# Substitutions in a minibinder against a winged helix-turn-helix regulator

The target is a winged helix-turn-helix transcriptional regulator from Nitrososphaerota.

Target sequence: MQSLERGRFIENDDQKNGLLNVLADDYCRQIINQIMEEKKSAVQISQQTGIPPSTVYRKIMIMSNLKLLKTSGIISQEGKKIFLYQSKIKSVNAKFECGFINMEIIPNSFTSNL

Starting binder sequence: EEWEEFDEDTRYEMLMQFAYDMFEMNGLDPDGVDFDALVERLQEYNFEEMDDEEVVKFLKEFLEEQAS

Here is the predicted structure of the unmutated complex.
């Protein structure tokens, strides 16, 4: 069954504003949805969403700077990096109250190894 | 399958991948391109504010300058 209760509260106002802007952006929401359950390259994301590739990369840079994505990858023999992206977040709870936003992130889960 | 933290080295490598993907997706030949020089120039520009046509134009101009 799913985790019932795990959250990280965001206290930094700039990060709160950044995350709110991400959630308000339709392209960002589509990208996050594509990489919730499976890590994907920017090319895969572009092909599956129809979002132009330069736009996908711009949104990925924004979300990565806000620490919302995990990045993994391999380096080819030619020295080219192939990045795969996955969402660090599963859901966001936001409450506006008394001129204040209280924001909680529920992290995405990954399979553990021993 | 390691998860990497986002830092300046990872950002640089991500821009390298971006440049390579844009070349291939727009039918530009990536062979022989100095991608390190291209990424350095991308870091100097506000490519985040460029639309798709401006990015493609930027890449084509870089390619022509390199070939000169």
């Amino acid at each position: 069954m799913q985790s019932l209760e795990r959250g990280r509260f965001i206290e930094n106002d700039d990060q709160k504003n950044g995350l709110l802007n991400v959630l308000a952006d339709d392209y960002c929401r589509q990208i996050i949805n594509q990489i919730m359950e499976e890590k994907k390259s920017a090319v895969q994301i572009s092909q599956q969403t129809g979002i132009p590739p330069s736009t996908v990369y711009r949104k990925i840079m924004i979300m990565s700077n806000l620490k919302l994505l995990k990045t993994s990858g391999i380096i080819s023999q030619e020295g080219k990096k192939i990045f795969l992206y996955q969402s660090k977040i599963k859901s966001v709870n936001a409450k506006f109250e008394c001129g204040f936003i209280n924001m909680e992130i529920i992290p995405n889960s990954f399979t553990s190894n021993l | 399958e390691e998860w990497e933290e986002f830092d300046e080295d990872t950002r640089y490598e991500m821009l390298m991948q971006f440049a390579y993907d844009m070349f291939e997706m727009n039918g530009l030949d990536p062979d022989g391109v100095d991608f390190d020089a291209l990424v350095e120039r991308l870091q100097e520009y506000n490519f985040e504010e460029m639309d798709d046509e401006e990015v493609v134009k930027f890449l084509k101009e870089f390619l022509e300058e390199q070939a000169s």

All structures and outcomes below are computed predictions, not measurements, and real binding may differ.

(1) The first mutant changes Glu4 to Tyr in the binder's strand and is predicted to stabilize the complex. Glu4 makes a backbone hydrogen bond with target Thr71 and a salt bridge with Lys81. Tyrosine keeps the backbone bond and trades the salt bridge for packing against target Thr71, Ser72, Lys81 and Phe83. The broad ring probably reinforces the strand pairing better than an exposed charge pair does. This mutant becomes the parent.

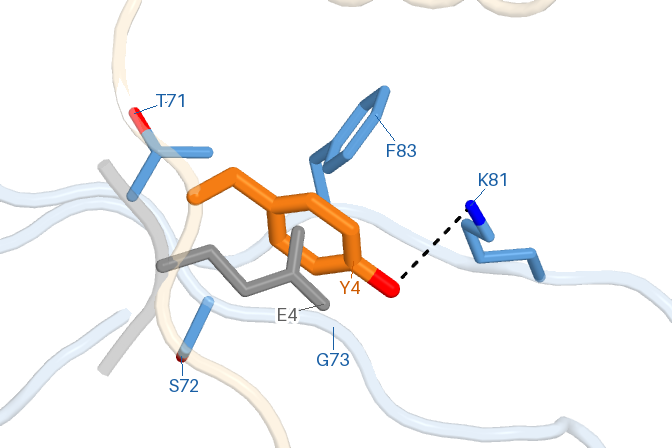
Glu4 to Tyr, with the old side chain gray, the new one orange, and target Thr71, Ser72, Gly73, Lys81 and Phe83 blue. Only one of the repeated predictions is pictured each time, with dashes for its possible hydrogen bonds; the text counts only contacts that most of the models share.

(2) Glu40 to Asp, in the binder's second helix, leaves predicted stability essentially unchanged. Neither side chain has a lasting contact with the target, so shortening it while keeping its charge presumably matters little to the interface. The parent is retained.

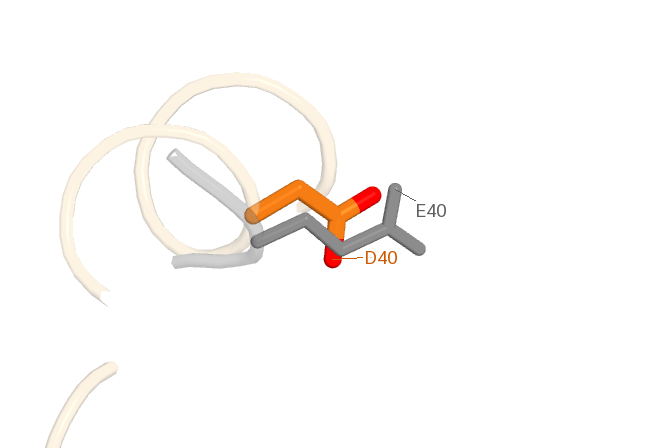
Glu40 to Asp, with no target residue near enough to be drawn.

(3) Glu13 to Leu, in the binder's first helix, is neither favored nor disfavored by the calculation. Leucine still rests against target Phe83 but cannot form the salt bridge with Lys81. Binder Thr10 also loses contact with target Phe83, and binder Phe47 with target Met61. The salt bridge appears dispensable, and the substitution is not carried forward.

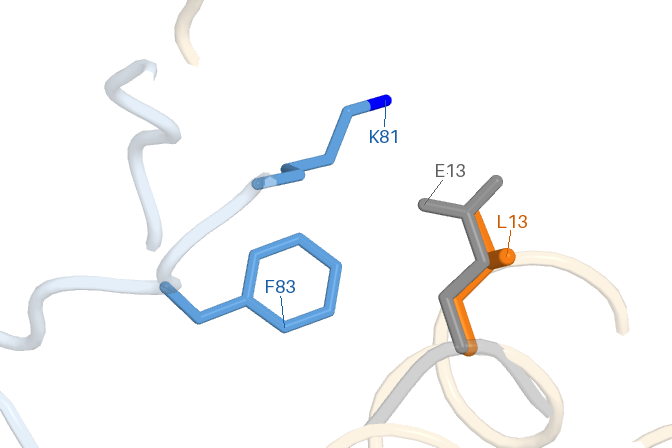
Glu13 to Leu, beside target Lys81 and Phe83.

(4) Phe6 to Asn, in the loop after the binder's strand, and Arg11 to Glu, in its first helix, are together predicted to destabilize the complex. Phe6 lies against target Met61, Ser64 and Asn65, whereas asparagine only grazes Thr71. Glu11 loses the marginal contact that arginine has with target Met61. The strand also loosens: binder Trp3 leaves target Lys70, and binder Tyr4 loses its backbone bond and packing with target Thr71. This mutant does not separate the two substitutions, and both are dropped.

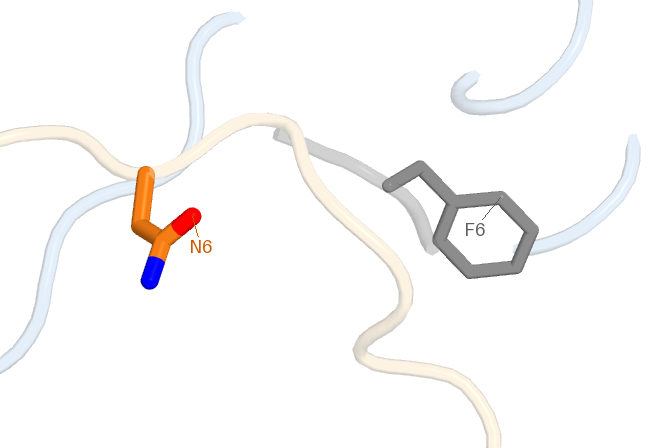
Phe6 to Asn, with the parent binder overlaid on the new pose and no target residue near enough to be drawn.

(5) On its own, Phe6 to Gln is disfavored by the calculation. Glutamine merely brushes target Asn65 and Lys67, and binder Trp3 and Tyr4 lose the same contacts as in the preceding mutant. A change at position 6 is therefore enough to disturb the strand, which suggests that the ring anchors it by resting on the target helix. The parent keeps Phe6.

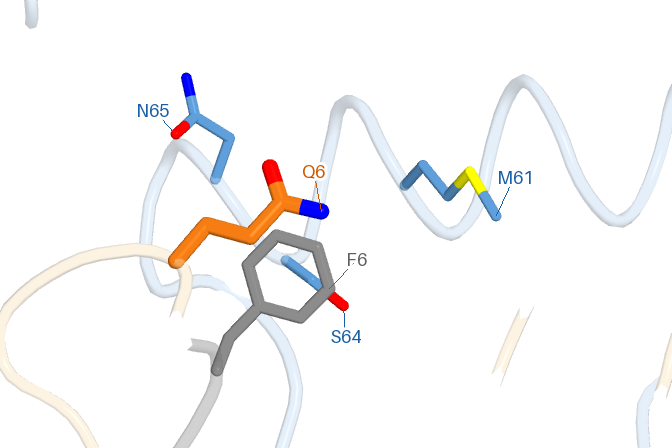
Phe6 to Gln, with target Met61, Ser64 and Asn65.

(6) Combining Met14 to Tyr, in the binder's first helix, with Met50 to Trp, in the loop before its third, is predicted to destabilize the complex greatly. In the parent, Met14 fits among target Met61, Thr71, Phe83 and Tyr85, while the Met50 backbone hydrogen-bonds to target Arg58. The mutant cannot be placed reliably, so its contacts are unknown. A rigid ring may crowd the site that flexible methionine fills, although the tryptophan could also contribute. Neither substitution is kept.

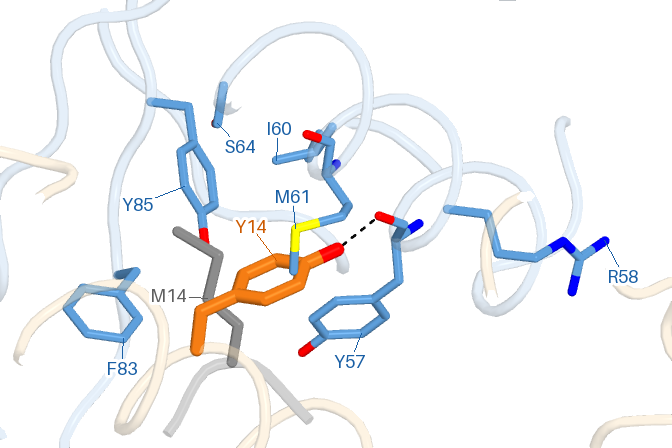
Met14 to Tyr, among target Tyr57, Arg58, Ile60, Met61, Ser64, Phe83 and Tyr85.

(7) The calculation is indifferent to Glu1 to Asp at the binder's N-terminus. Both acids form a salt bridge with target Lys39, so that pairing seems to tolerate a shorter side chain. Binder Met25 gains a contact with target Val43 without evident benefit, and the parent stands.

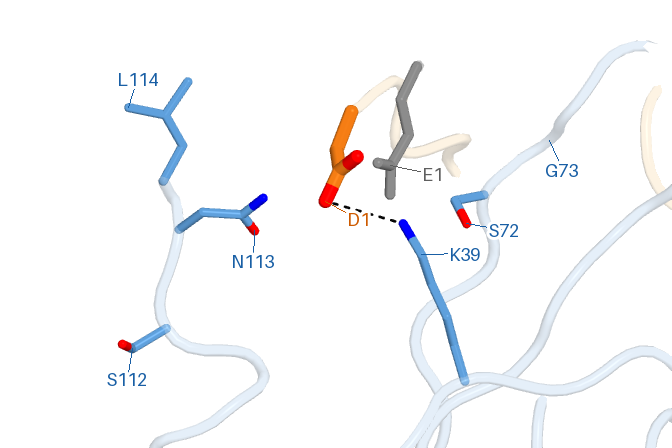
Glu1 to Asp, near target Lys39, Ser72, Gly73 and Ser112.

(8) Asp21 to Tyr, in the binder's first helix, is predicted to destabilize the complex. Aspartate touches target Val43, hydrogen-bonds to Tyr57 and forms a salt bridge with Lys80. Tyrosine packs against target Val43 and Tyr57 but makes neither polar interaction. Binder Gln17 and Met22 also lose contacts, while Arg11 and Glu48 gain them. The site appears to suit a compact acid better than a bulky ring, and Asp21 stays.

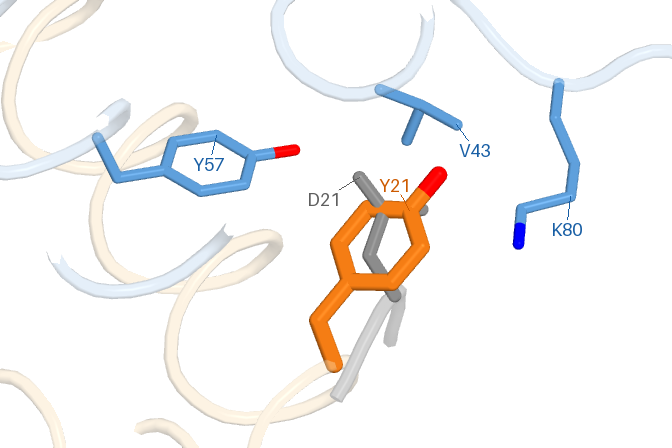
Asp21 to Tyr, with target Val43, Tyr57 and Lys80.

(9) The binder loop substitution Phe6 to Ser is disfavored by the calculation. No dependable arrangement of the complex emerges, so the new contacts cannot be described. Serine is probably too small and polar to replace a ring spanning target Met61, Ser64 and Asn65, consistent with the other polar replacements here. The parent is unchanged.

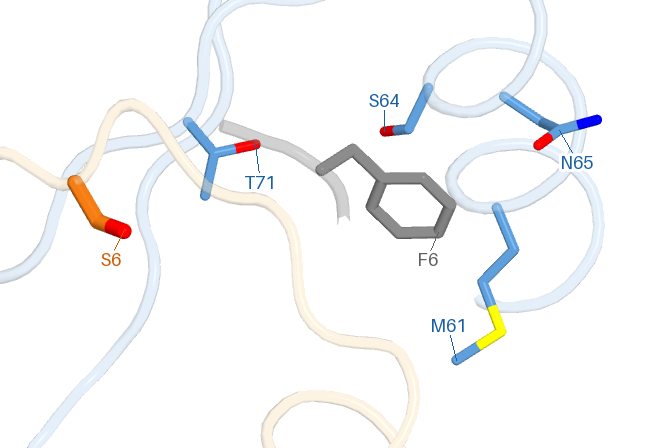
Phe6 to Ser, overlaid on the parent's pose, with target Met61, Ser64, Asn65 and Thr71.

(10) Met50 to Phe and Asp51 to Glu, neighbors in the loop before the binder's third helix, together have no appreciable effect on predicted stability. Position 50 loses its backbone hydrogen bond to target Arg58 and only skims Ser54, as position 51 does with either acid. Binder Met14 gains contact with target Ile60. These loop positions seem peripheral, and neither substitution is adopted.

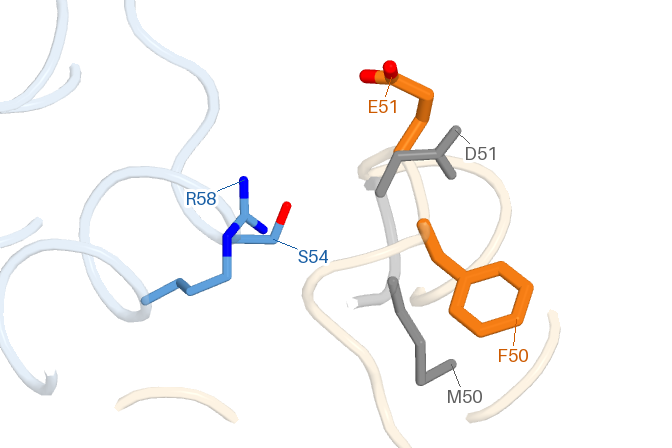
Met50 to Phe and Asp51 to Glu, near target Ser54 and Arg58.

(11) A mutant carrying Thr10 to Val, in the binder's first helix, and Phe47 to Trp, in the loop after its second, is strongly favored by the calculation. Valine keeps threonine's contact with target Phe83, presenting a methyl group in place of a hydroxyl. Phe47 reaches only target Met61, whereas the larger tryptophan also covers Tyr57 and Arg58. Binder Arg11 now packs against target Met61, and binder Met14 against target Ile60. Fuller nonpolar packing is a plausible cause, although each substitution's share is unknown. Both enter the new parent.

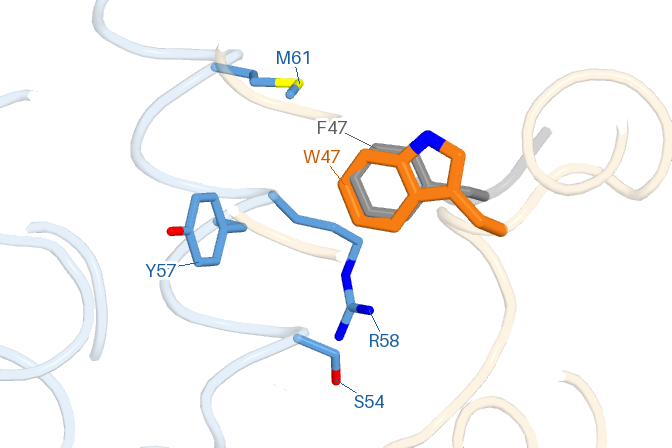
Phe47 to Trp, with target Ser54, Tyr57, Arg58 and Met61.

(12) Glu2 to Val, in the binder's strand, together with Phe18 to Met, in its first helix, is predicted to stabilize the complex. Position 2 keeps its backbone bond with target Gly73, and position 18 still lies against target Ser54 and Tyr57. Binder Phe6, Gln17 and Met22 pick up contacts with target Met61, Tyr57 and Ser54, respectively. Meanwhile, binder Trp47 leaves target Tyr57, and binder Glu48 loses a backbone bond to target Arg58. Valine's preference for strands or methionine's flexibility may help, but the contacts do not decide between them. This mutant becomes the parent.

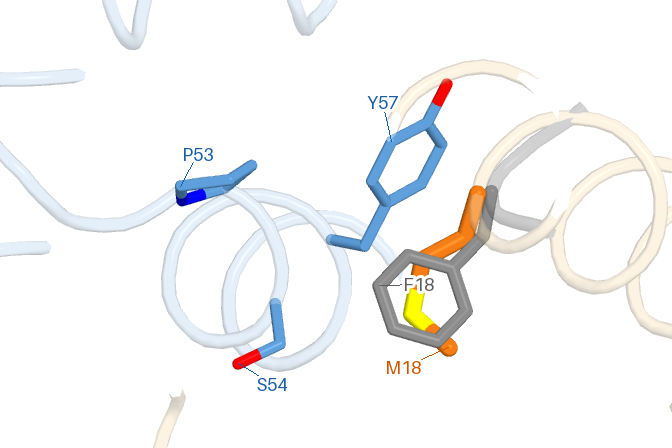
Phe18 to Met, beside target Pro53, Ser54 and Tyr57.

(13) The calculation strongly disfavors Met14 to Arg paired with Asp52 to Glu, in the binder's first and third helices. Arginine keeps methionine's contacts with target Met61 and Tyr85, hydrogen-bonds to the latter and reaches Tyr57, but loses Ile60 and Phe83. Glu52 preserves the hydrogen bonds to target Ser54 and the contact with Pro52, but loses Pro53. The binder's N-terminal links to target Lys39 and Gly73 also break. Placing a charge in a largely nonpolar pocket is a likely cost, though it is not tested alone. Both substitutions are discarded.

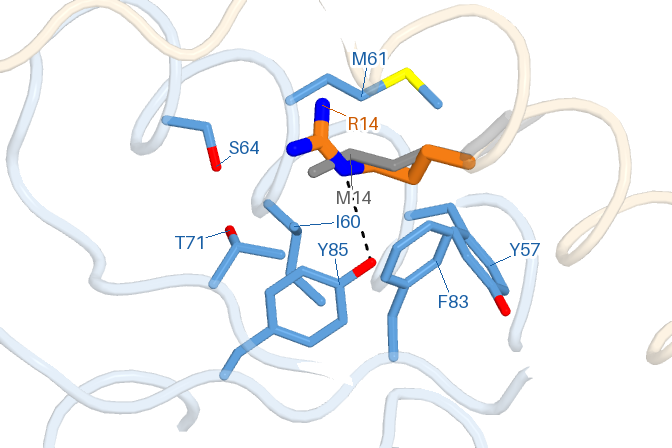
Met14 to Arg, among target Tyr57, Ile60, Met61, Ser64, Thr71, Phe83 and Tyr85.

(14) With Phe6 to Tyr in the binder's loop and Tyr20 to Trp in its first helix, predicted stability stays about the same. Tyr6 holds on to target Ser64 and Asn65, though not Met61, and Trp20 lies against target Lys80 as tyrosine does. Both positions appear to accept another aromatic ring, but the parent is retained.

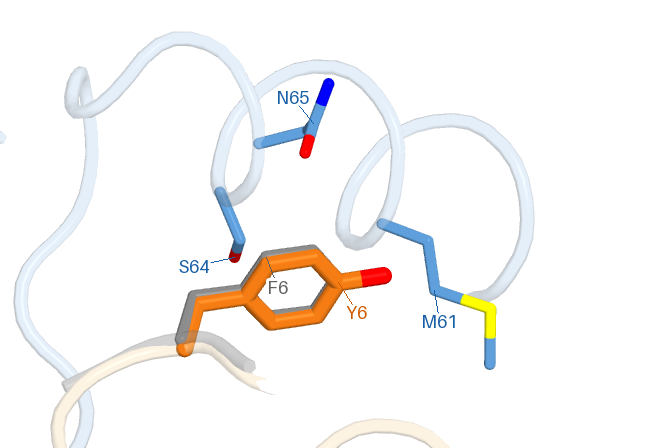
Phe6 to Tyr, with target Met61, Ser64 and Asn65.

(15) Tyr20 to Pro is predicted to destabilize the complex severely. The contact with target Lys80 disappears, binder Met14 loses target Ile60, and binder Gln17 loses target Tyr57 and Ile82. New contacts made by binder Tyr4 and Glu48 do not compensate. Proline lacks the backbone NH needed within a helix, so it probably distorts the main contact helix as well as removing the ring. Tyr20 is kept.

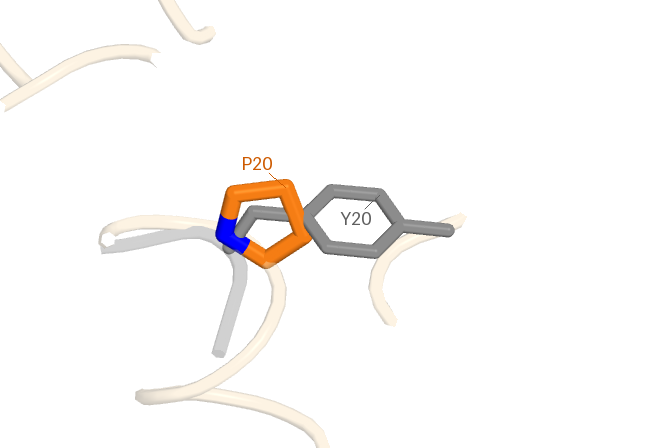
Tyr20 to Pro, with the parent binder overlaid on the new pose and no target residue near enough to be drawn.

(16) Asp21 to Asn, in the same binder helix, is strongly disfavored by the calculation. Asparagine still touches target Val43 and hydrogen-bonds to Tyr57, and contacts elsewhere shift only modestly, so they do not explain the size of the effect. The negative charge may matter, since both replacements tried here remove it. Target Lys80 pairs with Asp21 in an earlier parent, although not in this one. Aspartate is retained.

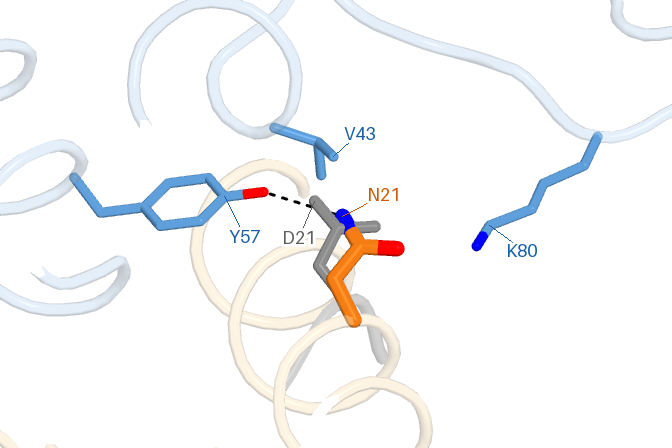
Asp21 to Asn, with target Val43, Tyr57 and Lys80.

(17) Together, Tyr20 to Glu in the binder's first helix and Glu48 to Tyr in the loop after its second are predicted to destabilize the complex. Glu20 replaces ring packing against target Lys80 with a salt bridge. Tyr48 keeps the contact with target Arg58, adds a backbone hydrogen bond to it and reaches Met61. However, binder Trp3 loses target Thr71, and binder Met14 loses target Ile60. The lost packing may outweigh the new interactions, but the effect cannot be assigned to either substitution. Neither is carried forward.

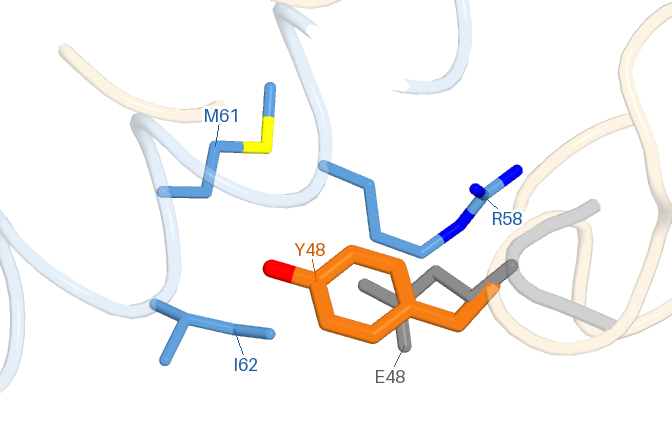
Glu48 to Tyr, near target Arg58, Met61 and Ile62.

(18) For Gln17 to Ile, in the binder's first helix, the prediction is a large destabilization of the complex. Glutamine hydrogen-bonds to the backbone of target Lys81 and Phe83 while packing against Tyr57, Ile82 and Phe83. Isoleucine retains only the Phe83 packing, and binder Met22 and Asp52 both lose target Pro53. The edge of the target strand seems to need a hydrogen-bonding partner, which a hydrocarbon side chain cannot supply. The parent keeps Gln17.

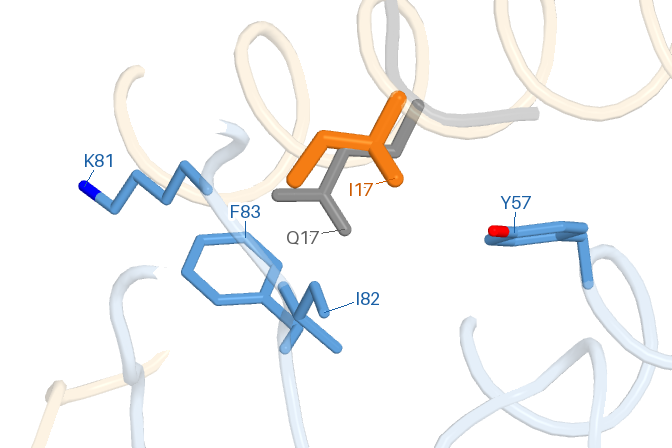
Gln17 to Ile, with target Tyr57, Lys81, Ile82 and Phe83.

(19) At the binder's N-terminus, Glu1 to Gln is strongly disfavored by the calculation. The neutral amide loses the salt bridge with target Lys39 and finds no persistent partner, and the backbone bond between binder Val2 and target Gly73 is lost too. Since aspartate is tolerated here, the negative charge probably helps pin down this end of the strand. The substitution is not kept.

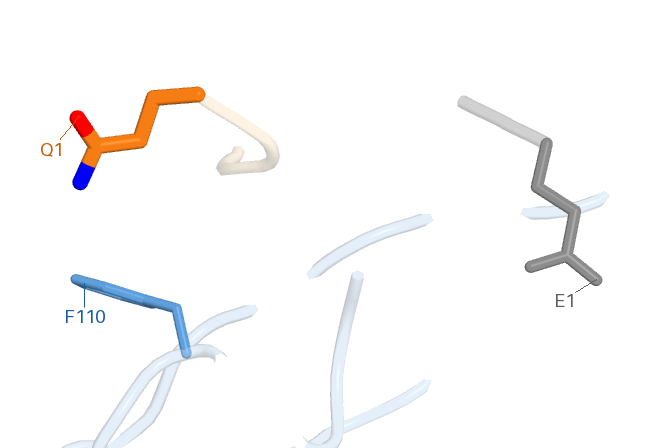
Glu1 to Gln, with the parent binder overlaid on the new pose and target Phe110 drawn.

The best design is mutant 12, which the calculation strongly favors over the starting binder and whose interface is predicted with confidence. It carries Glu2 to Val, Glu4 to Tyr, Thr10 to Val, Phe18 to Met and Phe47 to Trp.

Final binder sequence: EVWYEFDEDVRYEMLMQMAYDMFEMNGLDPDGVDFDALVERLQEYNWEEMDDEEVVKFLKEFLEEQAS

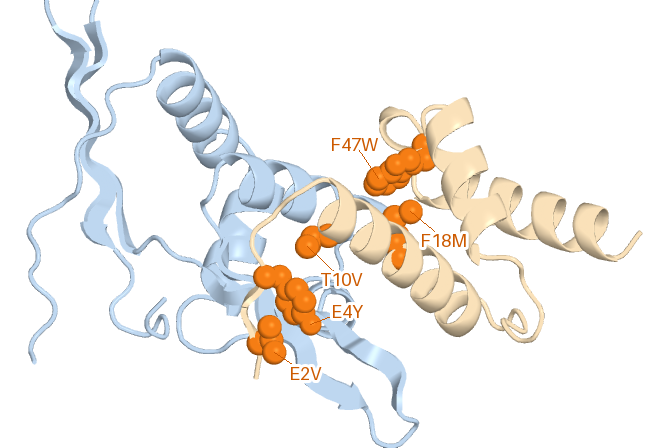
The final complex, with the target pale blue, the binder pale orange and the side chains that differ from the start as orange spheres.

Against this target, the predictions favor a short binder strand paired with target Thr71 and Gly73. It is best supported by an acid at position 1 facing target Lys39, tyrosine at position 4, and an aromatic ring at position 6 against target Ser64 and Asn65.

Along the binder's first helix, they favor methionine at 14 in the pocket of target Ile60, Met61, Phe83 and Tyr85, glutamine at 17 to bond with the target backbone, an aromatic residue at 20 against target Lys80, and aspartate at 21 beside target Tyr57. Binder Val10 and Trp47, which cover target Phe83, Arg58 and Met61, are favored as a pair, as are binder Val2 and Met18. Binder Asp52 adds hydrogen bonds to target Ser54.

The predictions argue against neutralizing binder positions 1 or 21, putting a nonaromatic polar residue at 6, replacing the amide at 17 with a hydrocarbon, or introducing proline at 20. A bulky ring or a positive charge at 14 also looks unfavorable, although that evidence comes only from double mutants.